Interviewer: The site on this UbiC transcription regulator-associated domain-containing protein from Actinomycetes presents strand backbone, hydrophobic side chains and charges close together. How does a binder replace the water around all three? We start from a 68-residue minibinder.

The target is: MVHDDKGQVMAEDERVEVRVLLTVGDDAELVTLEHSAEAPLRVPAADIARDAGLPAGELPGRRFTAVRRGDGFQDFRLVDDPRV

The starting binder is: PPNPNYKYTVERESRNVFIARAASGGVMRVTIDPDDPDFLVGQVFGDDEGLRDNWPLIRAEIMRLWRQ

Modelled complex:
Amino acid sequence: MVHDDKGQVMAEDERVEVRVLLTVGDDAELVTLEHSAEAPLRVPAADIARDAGLPAGELPGRRFTAVRRGDGFQDFRLVDDPRV
Amino acid sequence: PPNPNYKYTVERESRNVFIARAASGGVMRVTIDPDDPDFLVGQVFGDDEGLRDNWPLIRAEIMRLWRQ
């Protein structure tokens, strides 16, 4: 089992854009460069909601940047929309 | 995968919002962004995996209703 350092981004991580396709139960399903709408990546919705400061009910359709870490993502940030 | 034995109905709630209701009691709200109508987004209230599994069929029915 790999022990993670809390609040620290590992070397070689990159920040990429993801979009929430849908939510179900406690999960959000993401479209990324590696996960299409036909096979989205399921992640805990709470991770996105906590990181971005949004209620879980506002996630569908929104775009975020996040740091790739292994097969997952962390440090989600809402893509700022200048129209709001 | 889609499950044809999982019964649900789809109704239009407003111009851009549709509701799928499963016989089990589950509910999914599907929203169309008029600026990107090919990217429908869904919110399953609770954890109804039957509605989630039928997403491709629910999406197709909503696209037919959207074109009306």
């Amino acid at each position: 089992m790999v022990h993670d350092d809390k609040g620290q981004v590992m070397a070689e991580d990159e920040r990429v854009e993801v979009r929430v396709l849908l939510t179900v139960g406690d999960d959000a399903e993401l479209v990324t460069l590696e996960h299409s709408a036909e096979a989205p990546l399921r992640v805990p919705a709470a991770d996105i909601a906590r990181d971005a400061g949004l209620p879980a009910g506002e996630l569908p359709g929104r775009r975020f940047t996040a740091v790739r870490r292994g097969d997952g993502f962390q440090d989600f940030r809402l893509v700022d929309d200048p129209r709001v | 995968p889609p499950n044809p034995n999982y019964k649900y109905t789809v109704e239009r709630e407003s111009r851009n919002v549709f509701i799928a209701r499963a016989a089990s009691g589950g509910v999914m709200r599907v929203t169309i962004d008029p600026d990107d109508p090919d990217f429908l987004v869904g919110q399953v209230f609770g954890d109804d995996e039957g509605l989630r599994d039928n997403w491709p069929l629910i999406r197709a029915e909503i696209m037919r209703l959207w074109r009306q």

Designer: It pairs a strand with target Leu21 to Gly25 and sets side chains alongside. The structures and binding effects here, however plausible, are computed rather than measured. Each candidate is made from, and compared with, the best binder so far, called the template.

Interviewer: Binder Arg52 rests against target Leu22 and Val24 and forms a salt bridge with Glu29, though it lies near the target's like-charged Arg42. What about arginine 52 to histidine?

Designer: Predicted binding is greatly reduced, and no reliable complex emerges. Histidine is shorter and mostly uncharged, so it probably cannot keep the salt bridge.

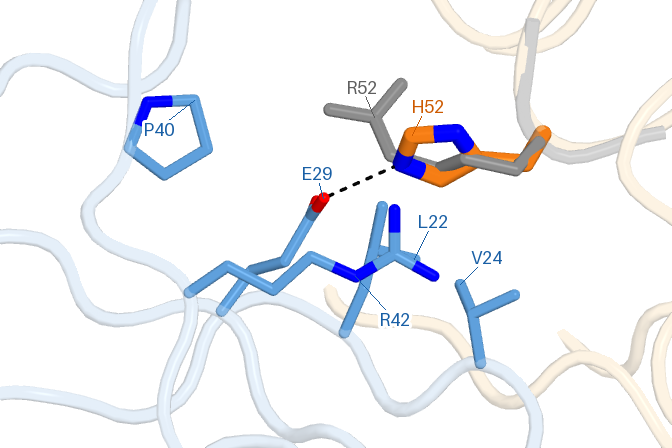
Arginine 52 to histidine, with the old side chain gray, the new one orange, and target residues including Leu22, Val24 and Glu29 blue. Dashes in these pictures mark polar contacts in a single prediction; the text counts only contacts that most of the models share.

Interviewer: Take valine 41 to lysine with aspartate 47 to alanine. The valine contacts target Leu21, Pro60 and Gly61, while the loop aspartate grazes Val24 and Gly25.

Designer: This candidate is expected to be a weaker binder. Lysine keeps Pro60 and Gly61 but loses Leu21, and alanine stays peripheral. The lost hydrophobic contact may matter, though neither edit is isolated.

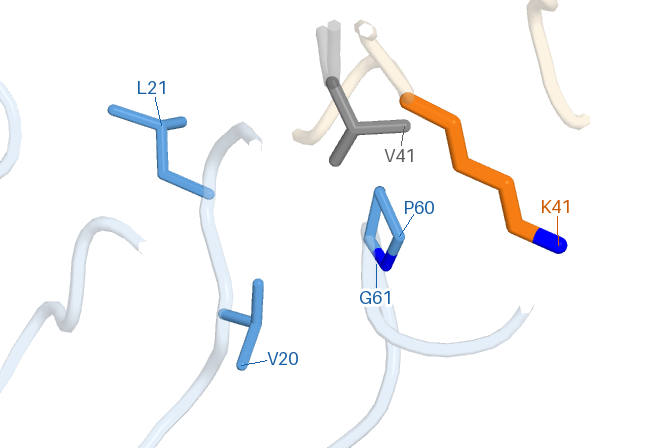
Valine 41 to lysine, beside target Leu21, Pro60 and Gly61.

Interviewer: In a binder loop, Phe39 lies against target Arg19, Leu21 and Val31. How does phenylalanine 39 to tyrosine fare?

Designer: By the model, it is far less likely to bind, and its placement is uncertain. The added hydroxyl may crowd the patch or be buried without a partner.

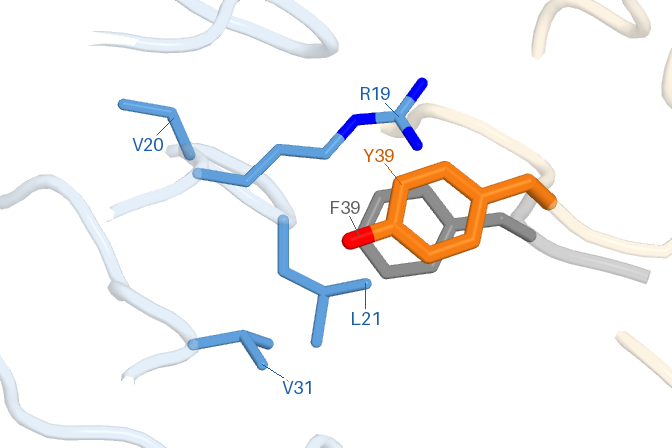
Phenylalanine 39 to tyrosine, with target Arg19, Leu21 and Val31.

Interviewer: And valine 41 to leucine, where the binder strand meets target Leu21, Pro60 and Gly61?

Designer: That is predicted to be strongly deleterious. No dependable arrangement appears, perhaps because leucine reaches too far for the strands to close together.

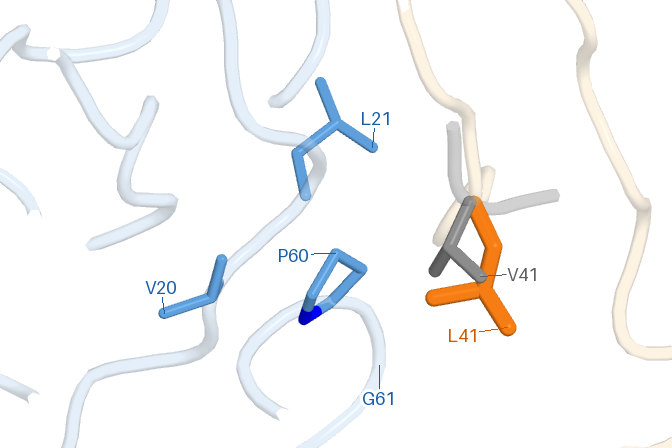
Valine 41 to leucine, near target Leu21, Pro60 and Gly61.

Interviewer: What does arginine 52 to leucine do, at the helix position facing target Leu22, Val24 and Glu29?

Designer: A much weaker binder is expected, with no clear docking. Leucine could suit the hydrophobic neighbors, but it offers Glu29 no charge, which may be the problem.

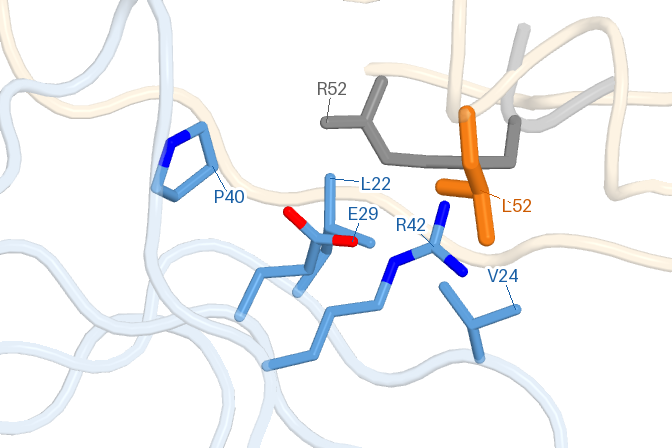
Arginine 52 to leucine, facing target Leu22, Val24 and Glu29.

Interviewer: Binder Leu40, in the loop, only brushes target Leu21. What about leucine 40 to phenylalanine?

Designer: Predicted binding is reduced. The ring makes similarly marginal contact with Leu21, so the contacts don't explain the loss.

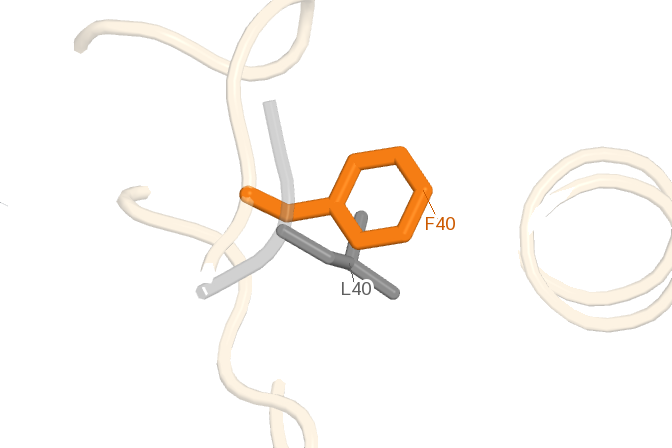
Leucine 40 to phenylalanine, with no target residue close enough to draw.

Interviewer: Consider aspartate 47 to phenylalanine with arginine 52 to lysine. The aspartate skims target Val24 and Gly25, and the arginine engages Leu22, Val24 and Glu29.

Designer: Together they are predicted to be highly deleterious, leaving the interface unresolved. Lysine keeps the charge but may lack arginine's reach and hydrogen-bonding geometry. The new phenylalanine could also be responsible.

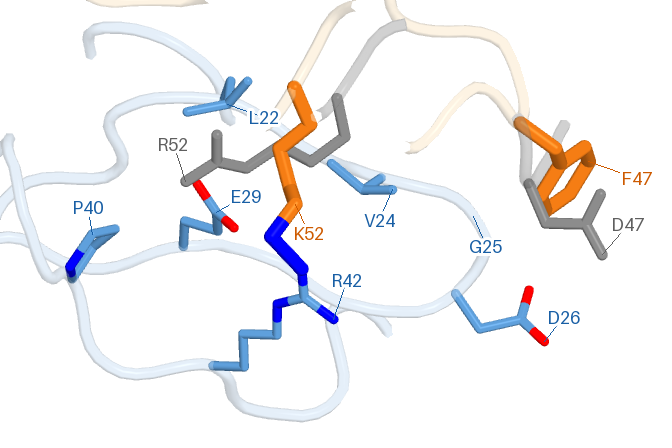
Arginine 52 to lysine and aspartate 47 to phenylalanine, with target Val24, Gly25 and Glu29.

Interviewer: Back at the light contact with target Leu21, how about leucine 40 to glutamate?

Designer: The model makes binding far less likely and cannot place the binder reliably. So small a contact hardly explains that; the charge might disturb the binder's acidic loop.

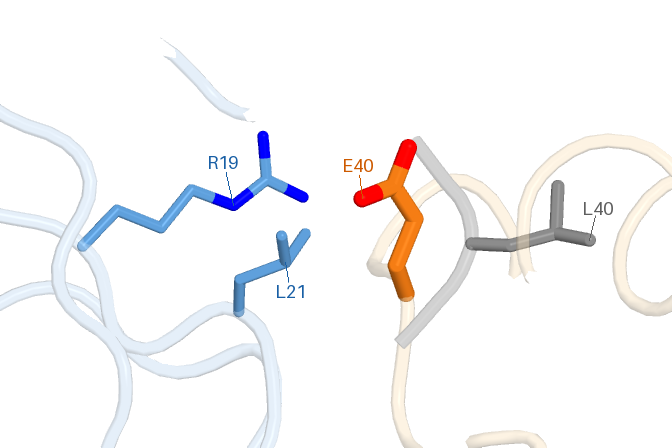
Leucine 40 to glutamate, near target Arg19 and Leu21.

Interviewer: Glu49, in the binder helix, forms a salt bridge with target Arg42. What follows from glutamate 49 to proline?

Designer: Predicted binding is essentially unchanged, so the template stays. Proline has no steady target contact, while binder Val44 gains a backbone hydrogen bond to target Gly25. The bridge may be dispensable, or the new bond may offset its loss.

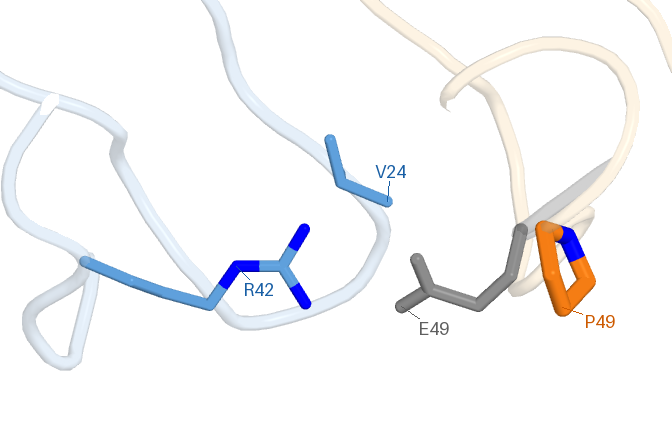
Glutamate 49 to proline, with target Val24 and Arg42.

Interviewer: And phenylalanine 39 to alanine, at the patch of target Arg19, Leu21 and Val31?

Designer: It is expected to be a far weaker binder, without a trustworthy bound structure. A methyl group presumably covers too little of that patch.

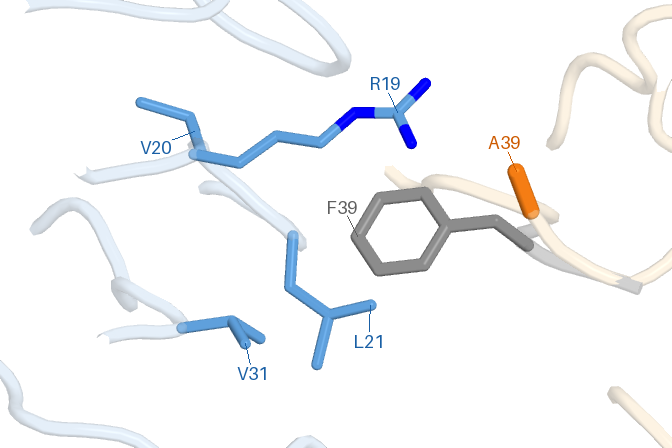
Phenylalanine 39 to alanine, laid onto the template's pose beside target Arg19, Leu21 and Val31.

Interviewer: Suppose we combine glycine 42 to alanine with glutamine 43 to arginine. The glycine's backbone hydrogen-bonds to target Leu21 and Thr23; the glutamine lightly touches Thr23, Gly57 and Pro60.

Designer: Predicted binding is sharply reduced, and the docking becomes uncertain. Even a methyl at position 42 might obstruct strand pairing, but the arginine's effect cannot be separated out.

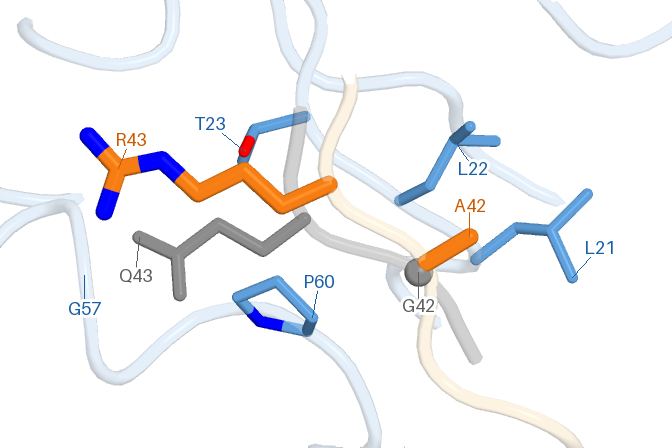
Glycine 42 to alanine and glutamine 43 to arginine, near target Leu21, Thr23 and Pro60.

Interviewer: What about glutamine 43 to threonine alone, on that fringe by target Thr23, Gly57 and Pro60?

Designer: The edit is predicted to be beneficial, and this candidate becomes the template. Threonine just grazes Thr23 and Pro60, while binder Val44 gains a backbone hydrogen bond to target Gly25. Threonine's strand preference may help, but the cause is unclear, since that bond also appears in the neutral Pro49 candidate.

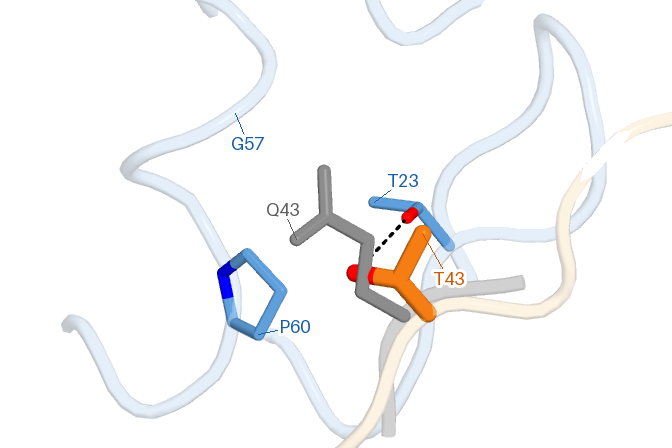
Glutamine 43 to threonine, with target Thr23, Gly57 and Pro60.

Interviewer: On this template, how does arginine 52 to tyrosine fare against target Leu22, Val24 and Glu29?

Designer: It is much less likely to bind, by the model, which finds no convincing complex. Like the other replacements, tyrosine lacks the long, guanidinium-tipped chain that seems suited to crossing the hydrophobic pair and reaching Glu29.

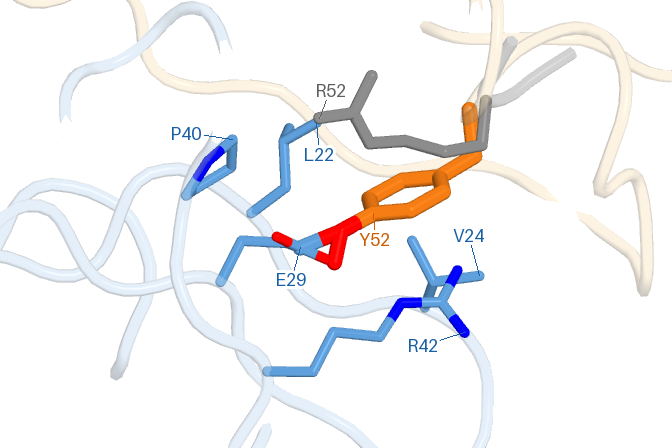
Arginine 52 to tyrosine, beside target Leu22, Val24 and Glu29.

Interviewer: And valine 41 to threonine, where valine sits against target Leu21, Pro60 and Gly61?

Designer: Predicted binding is improved, so Thr41 joins Thr43 in the template. Threonine keeps the same neighbors. It resembles valine in shape, and its hydroxyl may suit the nearby target backbone, although the contacts alone don't show why it gains.

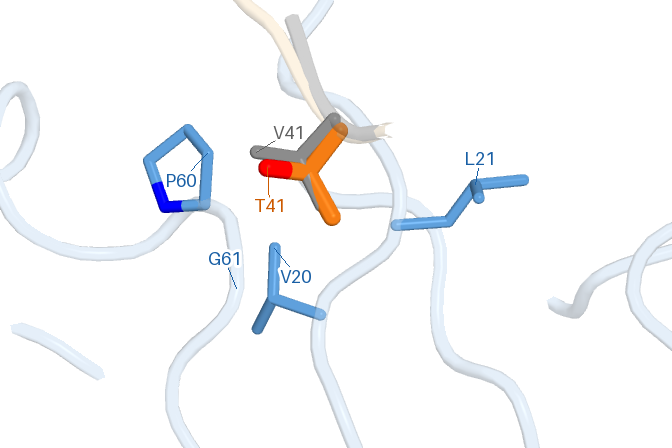
Valine 41 to threonine, against target Leu21, Pro60 and Gly61.

Interviewer: Binder Val44 pairs its backbone with target Thr23 and Gly25 and leans on Val24. What about valine 44 to histidine?

Designer: That is predicted to be severely deleterious, with no well-defined binding mode. A larger, polar ring probably fits poorly where valine supports the paired strands.

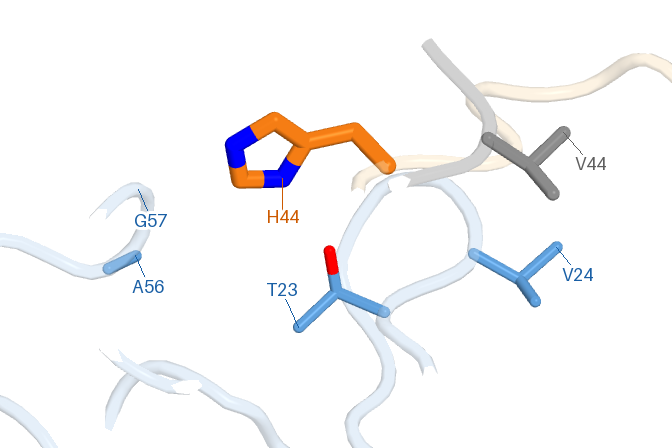
Valine 44 to histidine, laid onto the template's pose near target Thr23, Val24 and Gly57.

Interviewer: Take phenylalanine 39 to leucine with glycine 42 to isoleucine. The ring covers target Arg19, Leu21 and Val31, and the glycine pairs with Leu21 and Thr23.

Designer: A far weaker binder is expected, and its contacts cannot be assigned. Leucine may cover less of the patch, isoleucine may wedge the strands apart, or both.

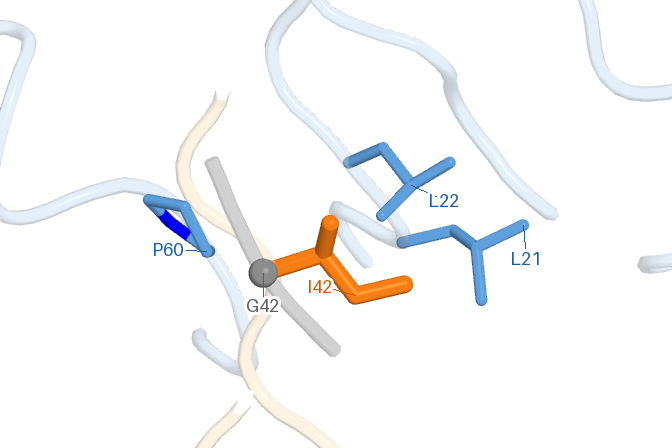
Glycine 42 to isoleucine, laid onto the template's pose by target Leu21, Leu22 and Pro60.

Interviewer: How about leucine 40 to proline with threonine 43 to glutamine? The leucine skims target Leu21, and the threonine skims Thr23 and Pro60.

Designer: This is expected to be a stronger binder, and both edits enter the template. Contacts remain slight, proline with Leu21 and glutamine with Thr23 and Gly57. Proline may stiffen the loop in a useful shape. That is plausible because glutamine trails threonine in the earlier comparison, but no candidate isolates the proline.

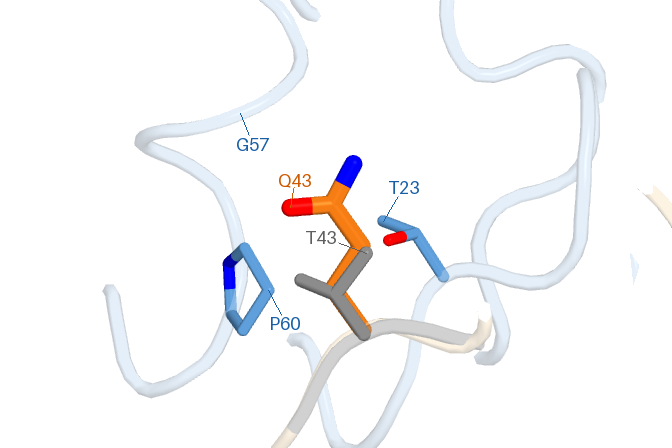
Threonine 43 to glutamine, beside target Thr23, Gly57 and Pro60.

Interviewer: What does glycine 42 to aspartate do, at the backbone pairing with target Leu21 and Thr23?

Designer: Predicted binding is greatly reduced, with no secure placement. This edit stands alone, and alongside the alanine and isoleucine candidates it suggests there is little room for a side chain. Burying a charge could add to the cost.

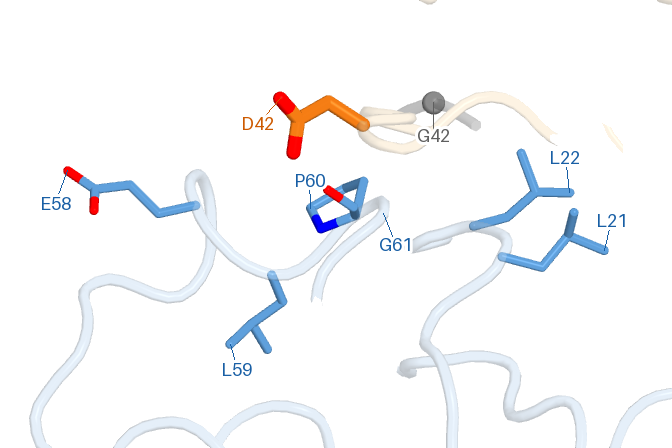
Glycine 42 to aspartate, laid onto the template's pose among target Leu21, Leu22 and Pro60.

Interviewer: In the current template, binder Thr41 contacts target Leu21, Pro60 and Gly61 and also hydrogen-bonds to the Gly61 backbone. What about threonine 41 to serine?

Designer: It is predicted to be neutral, and the template keeps threonine. Serine retains the hydrogen bond and the packing against Leu21 and Pro60. It loses the packing on Gly61, while binder Phe39 gains target Val20 and Gly61. The hydroxyl therefore seems to matter more than the methyl.

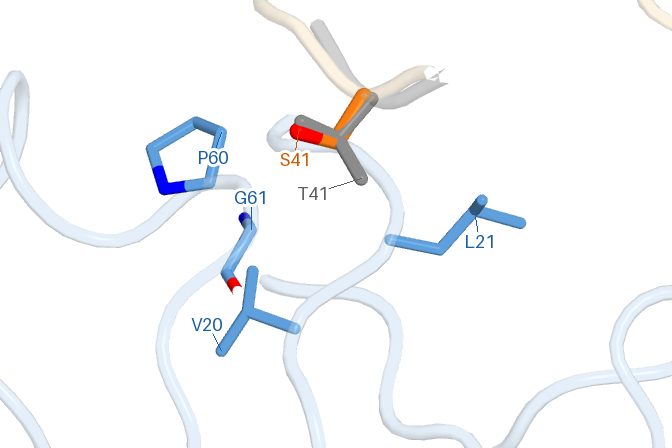
Threonine 41 to serine, with target Val20, Leu21, Pro60 and Gly61.

Interviewer: Which candidate is best overall?

Designer: The one carrying leucine 40 to proline and valine 41 to threonine, with position 43 back at glutamine. Its predicted binding is greatly improved over the start, and its interface is modelled with confidence.

Its sequence is: PPNPNYKYTVERESRNVFIARAASGGVMRVTIDPDDPDFPTGQVFGDDEGLRDNWPLIRAEIMRLWRQ

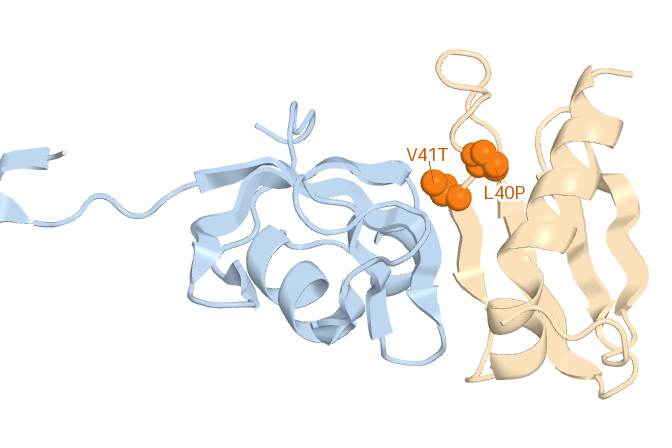
The whole final complex, with the target pale blue, the binder pale orange, and side chains that differ from the start as orange spheres.

Interviewer: So what does this target want from a binder?

Designer: The predictions favor close backbone pairing, with binder Gly42, Val44 and Gly46 hydrogen-bonded along target Leu21, Thr23 and Gly25. Position 42 appears to need glycine, and position 44 suits a compact hydrophobic side chain. Around that pairing, they favor binder Phe39 on target Arg19, Leu21 and Val31, a small hydroxyl-bearing residue at 41 beside target Gly61, and binder Arg52 reaching target Glu29.

Binder Asp36 forms salt bridges with target Arg19 and Arg63, and binder Trp55 rests on target Leu22, though no edit tests either. Binder position 49 tolerates proline and 43 takes threonine or glutamine. At 40, proline accompanies the best result, while phenylalanine and glutamate are disfavored despite the position's scant contact. Above all, the predictions argue against adding bulk at 41, 42 or 44, or replacing the binder's Phe39 or Arg52.